Interviewer: The target is the PX domain of mouse serine/threonine-protein kinase Sgk3: SCPSVSIPSSDEHREKKKRFTVYKVLVSVGRSEWFVFRRYAEFDKLYNSLKKQFPAMALKIPAKRIFGDNFDPDFIKQRRAGLNEFIQNLVRYPELYNHPDVRAFLQMDSPRH

The starting nanobody is: QVQLVESGGGMVQPGGSLRLSCAASGFTFSKYWMSWVRRAPGKGPEWVSTISDKGDSASYADSVKGRFTISRDNAKNTLYLQMNSLKPEDTALYYCARIDKAGLRFSIDHWGQGTQVTVSS

Co-folded model of the target and the binder:
């Protein structure tokens, strides 16, 4: 019953003048399958927490974008691929997928799947 | 406590229409973004549509663009999904979902129990 994860798609949303990208993270454990919505900042928060607790692990995520258009389709596609790699590495190791922050991020302990 | 109750599902022939409703209670409905999510038999969940808290912005999955319209009535605390030109592949249990947008979050934090839509000849 090792978890499996992927990020099959993203979508762009707007709130007033602000645009943001939402990543759809698909989670599978045994016969249960659900998805969670996550923004880049939520991945970044998880990454920093795990890097602090497991400093010897070679965890990485796509860099924050300081320059250029964050809504460039190529940028979004490349970032989605990097985030996908990041979360797939998280479910490779029991010390990570049993970690409370990872389980919360993936909503693994929610009664509603 | 938060409650989301879907209704309006049923059986319909291909090409037909249905309008789903989701009655919301236990929270200030007008402050939350809302989504529809569906789960077809034997398949994983599929996002369908999202609408902003004021109803002034909406987005749709490619599979339903042009056929489905999400809307809301904040005075009646109700979310709607108008489904036109229905296809057999639209057969699914449809869930109303509340979006937590606190800070930089964008997460489903509550689901309804779903309403069944069946499209068959």
């Amino acid at each position: 019953s090792c978890p499996s994860v992927s990020i099959p798609s993203s979508d762009e949303h707007r709130e007033k003048k602000k645009r943001f990208t939402v990543y759809k993270v698909l989670v599978s454990v045994g016969r249960s399958e659900w998805f969670v919505f996550r923004r880049y900042a939520e991945f970044d928060k998880l990454y920093n927490s795990l890097k602090k607790q497991f400093p010897a692990m070679a965890l990485k995520i796509p860099a924050k974008r300081i320059f250029g258009d964050n809504f460039d389709p190529d940028f979004i596609k490349q970032r989605r691929a990097g985030l996908n790699e990041f979360i797939q590495n998280l479910v490779r190791y029991p010390e990570l997928y049993n970690h409370p922050d990872v389980r919360a991020f993936l909503q693994m302990d929610s009664p509603r799947h | 406590q938060v409650q989301l109750v879907e209704s309006g599902g049923g059986m319909v022939q291909p090409g037909g229409s249905l309008r789903l409703s989701c009655a919301a209670s236990g929270f200030t409905f007008s402050k939350y973004w809302m989504s529809w999510v569906r789960r077809a038999p034997g398949k994983g969940p599929e996002w369908v549509s999202t609408i902003s808290d004021k109803g002034d912005s909406a987005s749709y999955a490619d599979s339903v663009k042009g056929r489905f319209t999400i809307s809301r009535d904040n005075a009646k605390n109700t979310l709607y999904l108008q489904m036109n030109s229905l296809k057999p592949e639209d057969t699914a249990l449809y869930y109303c979902a509340r979006i937590d947008k606190a800070g930089l979050r964008f997460s489903i934090d509550h689901w309804g129990q779903g309403t069944q839509v069946t499209v068959s000849s």

Designer: All the structures and outcomes here are predictions from a structural model, plausible but unconfirmed by measurement.

Interviewer: Numbering each chain sequentially, what does I99M do in the binder's CDR3?

Designer: It is predicted to be severely damaging. I99 rests against target F37, whereas the methionine variant has no reliable placement on the target. A compact, branched side chain may suit that ring better than a long, flexible one.

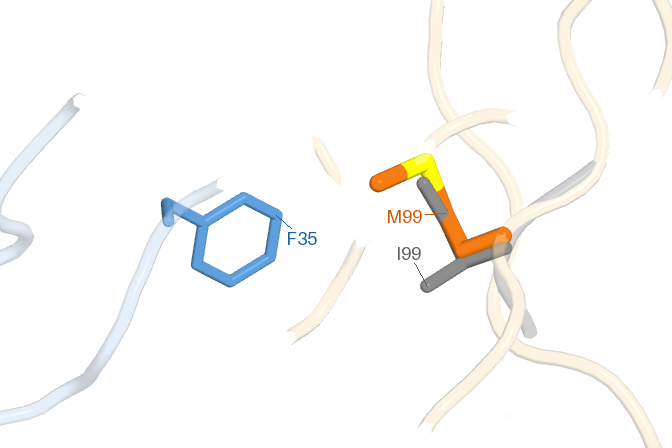
I99M with target F35, the old binder overlaid on the new pose, showing the old side chain in gray, the new in orange and the target in blue. Throughout, dashed lines are the polar contacts of just the one model drawn; a bond that most other predictions lack is treated as absent in the text.

Interviewer: What about R105A, in the same loop?

Designer: Predicted affinity falls sharply. The arginine lies against target E42, and with alanine the model cannot settle on a complex. Both reach and positive charge disappear beside an acidic residue, and either could matter.

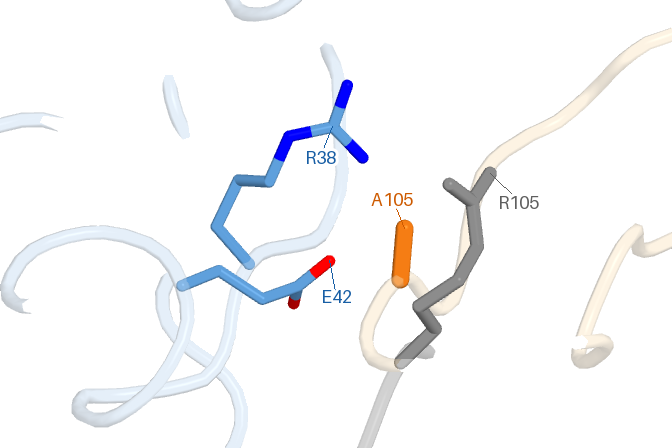
R105A with target R38 and E42.

Interviewer: And its neighbour, F106W?

Designer: That scores far below the start. F106 nestles among target H13, F20, V22, F37 and R39, with its backbone hydrogen-bonded to target E42. Tryptophan yields no dependable pose, perhaps because its larger ring is too much for that space.

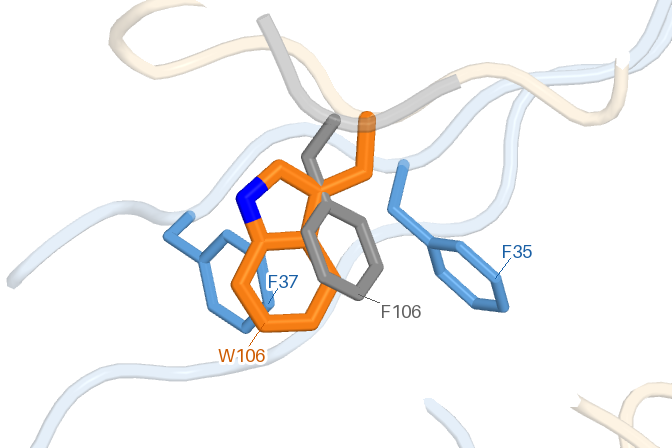
F106W with target F35 and F37, the old binder overlaid on the new pose.

Interviewer: How does L104E fare, also in CDR3?

Designer: It is predicted to bind more tightly and becomes the incumbent. Leucine and glutamate both lean on target A41, so that contact doesn't explain the gain. Elsewhere, binder D53 is no longer close to target E15, which may relieve repulsion between two negative charges.

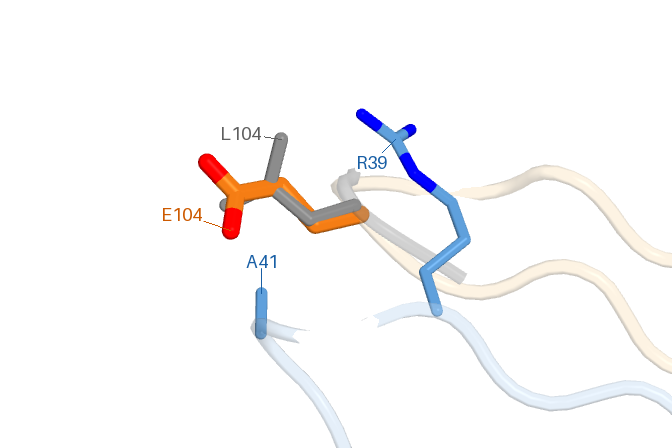
L104E with target R39 and A41.

Interviewer: What happens with A58T, in CDR2?

Designer: Predicted affinity rises slightly, so it is carried forward with L104E. Alanine has no consistent contact with the target, and threonine only grazes target R14. That is too little to explain the gain with any assurance.

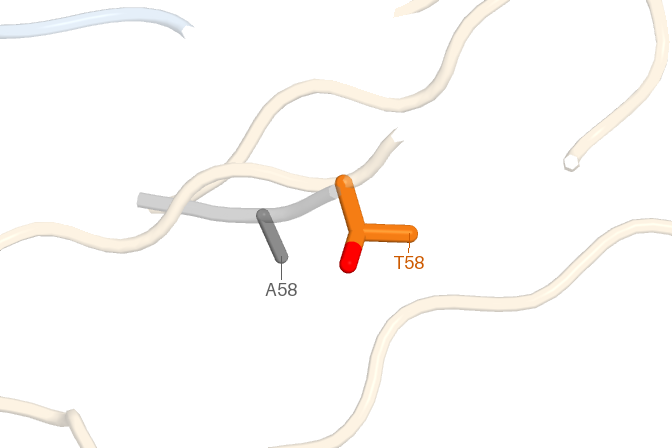
A58T, with no target residue near enough to be drawn.

Interviewer: Back in CDR3, what does S107T do?

Designer: It is inferior by the score, so serine stays. S107 only brushes target F37 and R38, while threonine hydrogen-bonds to R38. Other contacts shift too: binder W47 gains target K24 but loses F37, and binder V37 and W33 lose target F35 and E15, respectively. Those losses may outweigh the additions.

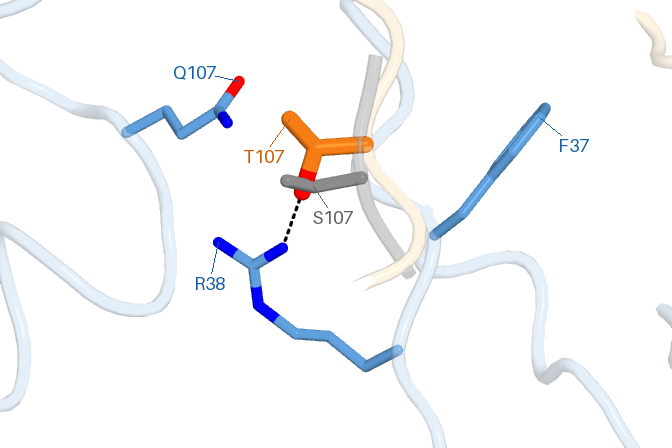
S107T with target F37, R38 and Q107.

Interviewer: And the adjacent substitution, I108Y?

Designer: That variant is predicted to bind far more weakly. Isoleucine sits against target F35 and F37, a hydrophobic pairing, and with tyrosine no convincing complex emerges. The larger ring or its polar hydroxyl could be responsible, but this step cannot separate them.

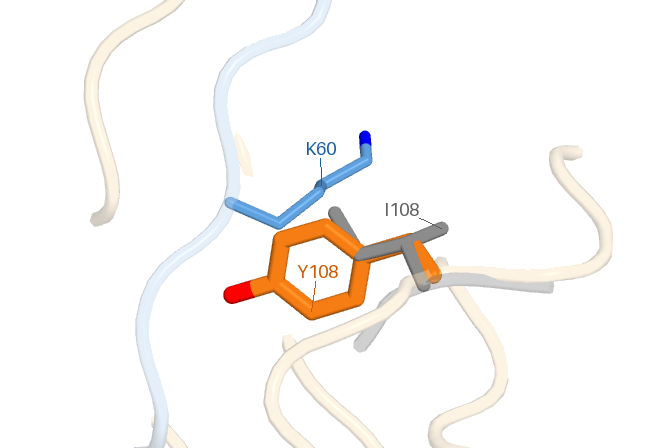
I108Y with target K60, the old binder overlaid on the new pose.

Interviewer: What comes of S57E, in CDR2?

Designer: It scores far below the incumbent. Serine lies against target E15 and hydrogen-bonds to the backbone of target K16. With glutamate the binder sits differently, and the new side chain just skims target H13. Placing a longer, negative residue beside E15 plausibly disfavours the original arrangement.

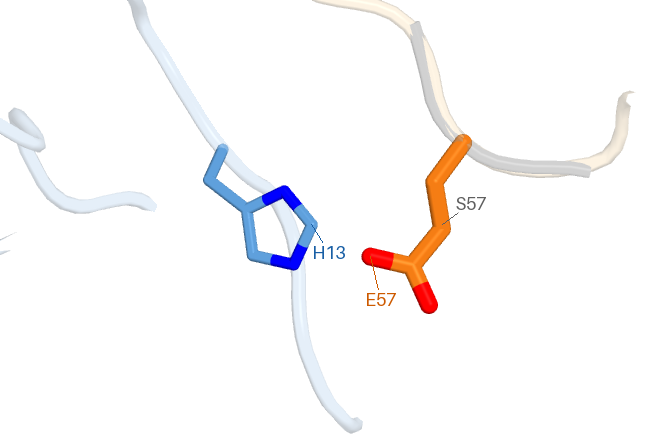
S57E with target H13, the old binder overlaid on the new pose.

Interviewer: How does S107A compare?

Designer: It is predicted to be tolerated, scoring about level, and the incumbent keeps serine. Alanine retains the faint contacts with target F37 and R38 and also brushes E42, while the backbone of binder T58 gains a hydrogen bond to target R14. The serine hydroxyl apparently contributes little.

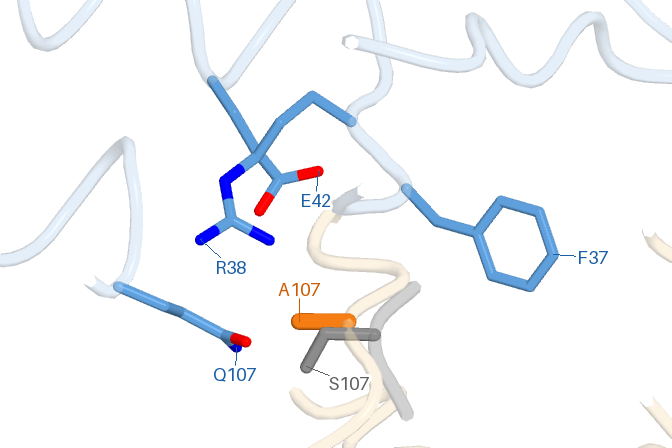
S107A with target F37, R38, E42 and Q107.

Interviewer: What about I108L?

Designer: Predicted affinity probably falls, so isoleucine remains. Leucine keeps the contacts with target F35 and F37, and its backbone hydrogen-bonds to target Q107 and R112. Binder D109 and W111 also gain contacts with R112. These changes don't account for the likely decline.

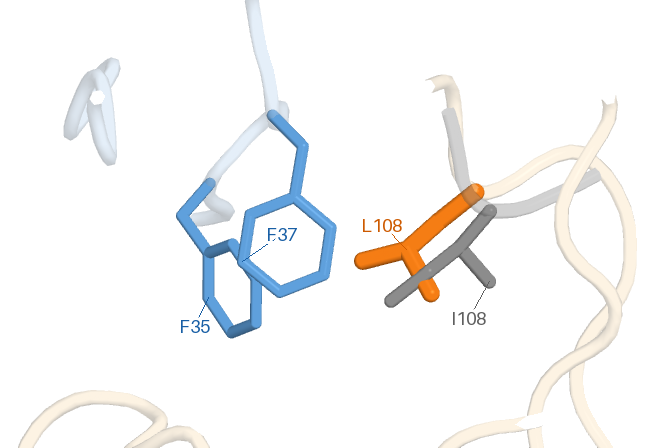
I108L with target F35 and F37.

Interviewer: And F106T?

Designer: It is predicted to be highly damaging. Phenylalanine fills the space among target H13, F20, V22, F37 and R39, and the threonine variant cannot be placed with confidence. A small, polar side chain presumably leaves too much of that largely hydrophobic surface uncovered.

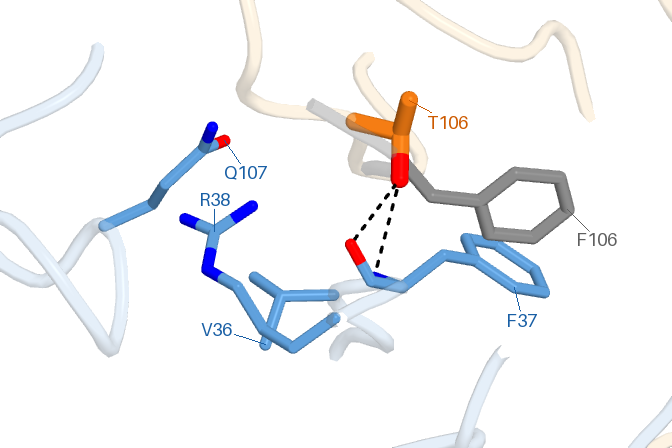
F106T with target V36, F37, R38 and Q107, the old binder overlaid on the new pose.

Interviewer: What does S107N do?

Designer: It is superior by the score and joins L104E and A58T in the incumbent. Where serine made only glancing contact, asparagine hydrogen-bonds to target R38 and Q107 and rests against the latter. Binder S57 also gains a hydrogen bond to target H13, and binder K101 loses contact with target F20 but escapes the nearby positive charge of target R39. Since threonine bonds to R38 too and scores below serine, the benefit may come from the amide reaching Q107, or from the reduced repulsion.

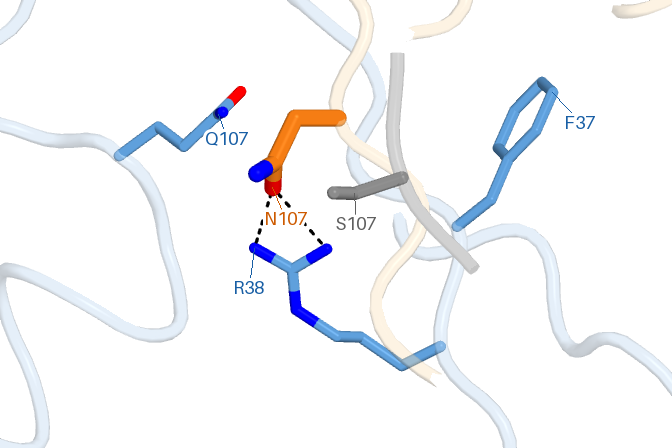
S107N with target F37, R38 and Q107.

Interviewer: On that background, how does I108F fare?

Designer: Predicted affinity is about unchanged, and the substitution is not kept. Isoleucine now contacts target F37. Phenylalanine, in a different pose, lies against target L26, E33, W34 and F35, with a hydrogen bond between its backbone and that of E33. A ring can thus be accommodated, which hints that tyrosine's hydroxyl is the trouble, although the two backgrounds differ at binder position 107.

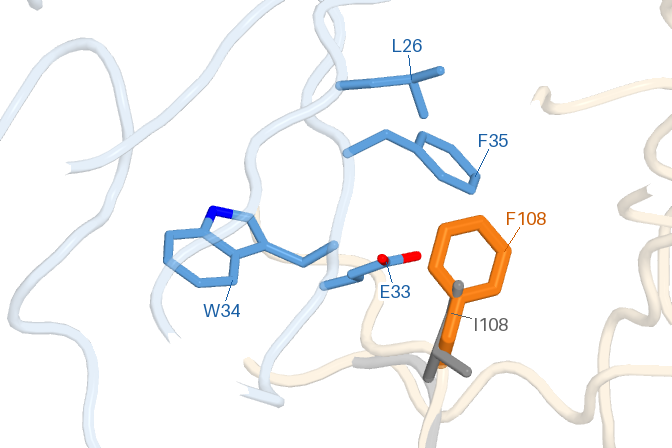
I108F with target L26, E33, W34 and F35, the old binder overlaid on the new pose.

Interviewer: What is the effect of E104G?

Designer: The variant is predicted to bind more weakly. In the incumbent, glutamate rests against target R39, despite the negative charge of target E42 nearby. Glycine hardly reaches either, and binder F106 loses its contact with target R39 and its backbone hydrogen bond to target R38. Removing the side chain may both cost a contact and loosen the loop.

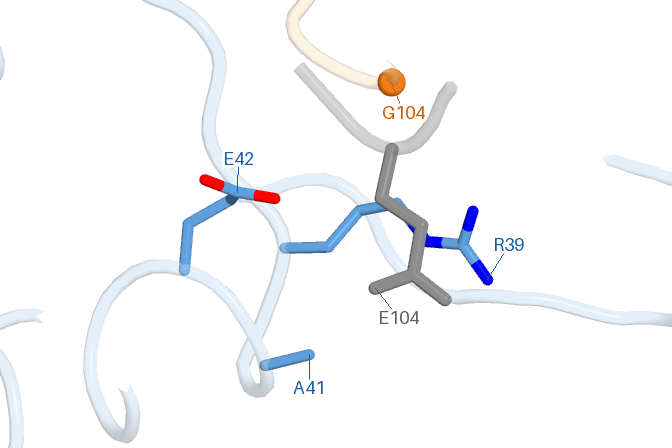
E104G with target R39, A41 and E42.

Interviewer: And F106L?

Designer: Predicted affinity falls steeply, so phenylalanine stays. F106 contacts target F20, V22, F37 and R39 and makes backbone hydrogen bonds to F37 and R38. Leucine holds on to F37 alone, and binder W47 and S57 lose target F37 and H13, respectively. A new salt bridge from binder D100 to target R112 does not compensate. Hydrophobicity seems insufficient here without the ring's shape.

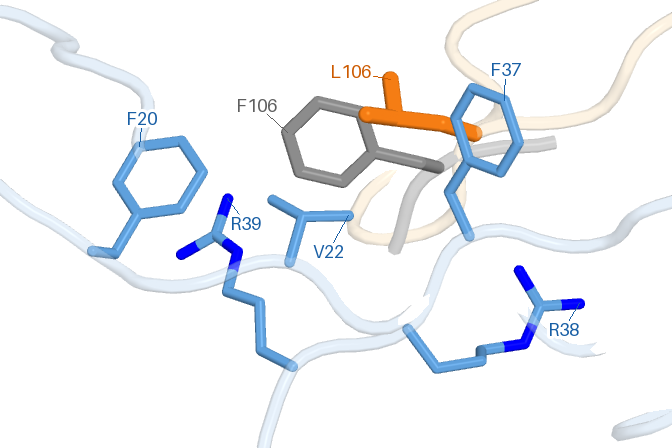
F106L with target F20, V22, F37, R38 and R39.

Interviewer: Which design ranks highest overall?

Designer: The one carrying A58T, L104E and S107N, which scores far above the start and has a confidently modelled interface: QVQLVESGGGMVQPGGSLRLSCAASGFTFSKYWMSWVRRAPGKGPEWVSTISDKGDSTSYADSVKGRFTISRDNAKNTLYLQMNSLKPEDTALYYCARIDKAGERFNIDHWGQGTQVTVSS

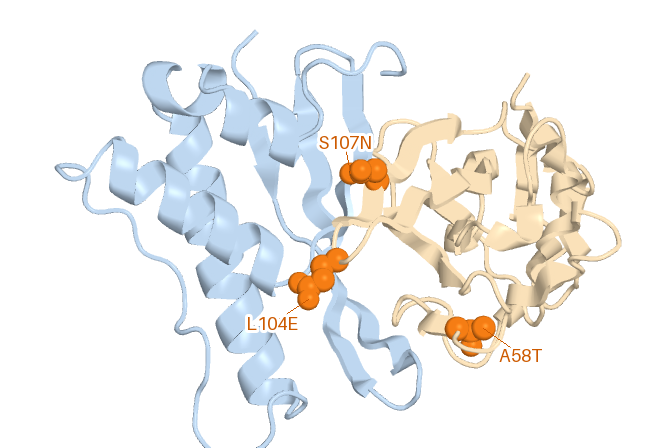
The whole final complex, with the target pale blue, the binder pale orange and the side chains that differ from the start as orange spheres.

Interviewer: What does this target want from a binder?

Designer: The predictions favor a CDR3 fitted closely around target F37. Binder position 106 calls for phenylalanine, with tryptophan, leucine and threonine all far inferior. Isoleucine suits 99 and 108, although phenylalanine at 108 scores similarly in another pose.

Around that hydrophobic core, they favor polar side chains with enough reach: glutamate at 104 against target R39, arginine at 105 forming a salt bridge with target E42, and asparagine at 107 linking target R38 and Q107. In CDR2, serine suits 57, beside target H13, and threonine at 58 has a slight edge. The binder's framework also contributes in the model, with P45 and W47 covering target F35 and binder R39 pairing with target E33, though no step probes those positions.

The predictions argue against methionine at 99, tyrosine and probably leucine at 108, threonine at 107, glutamate at 57, and stripping the side chain from 104 or 105.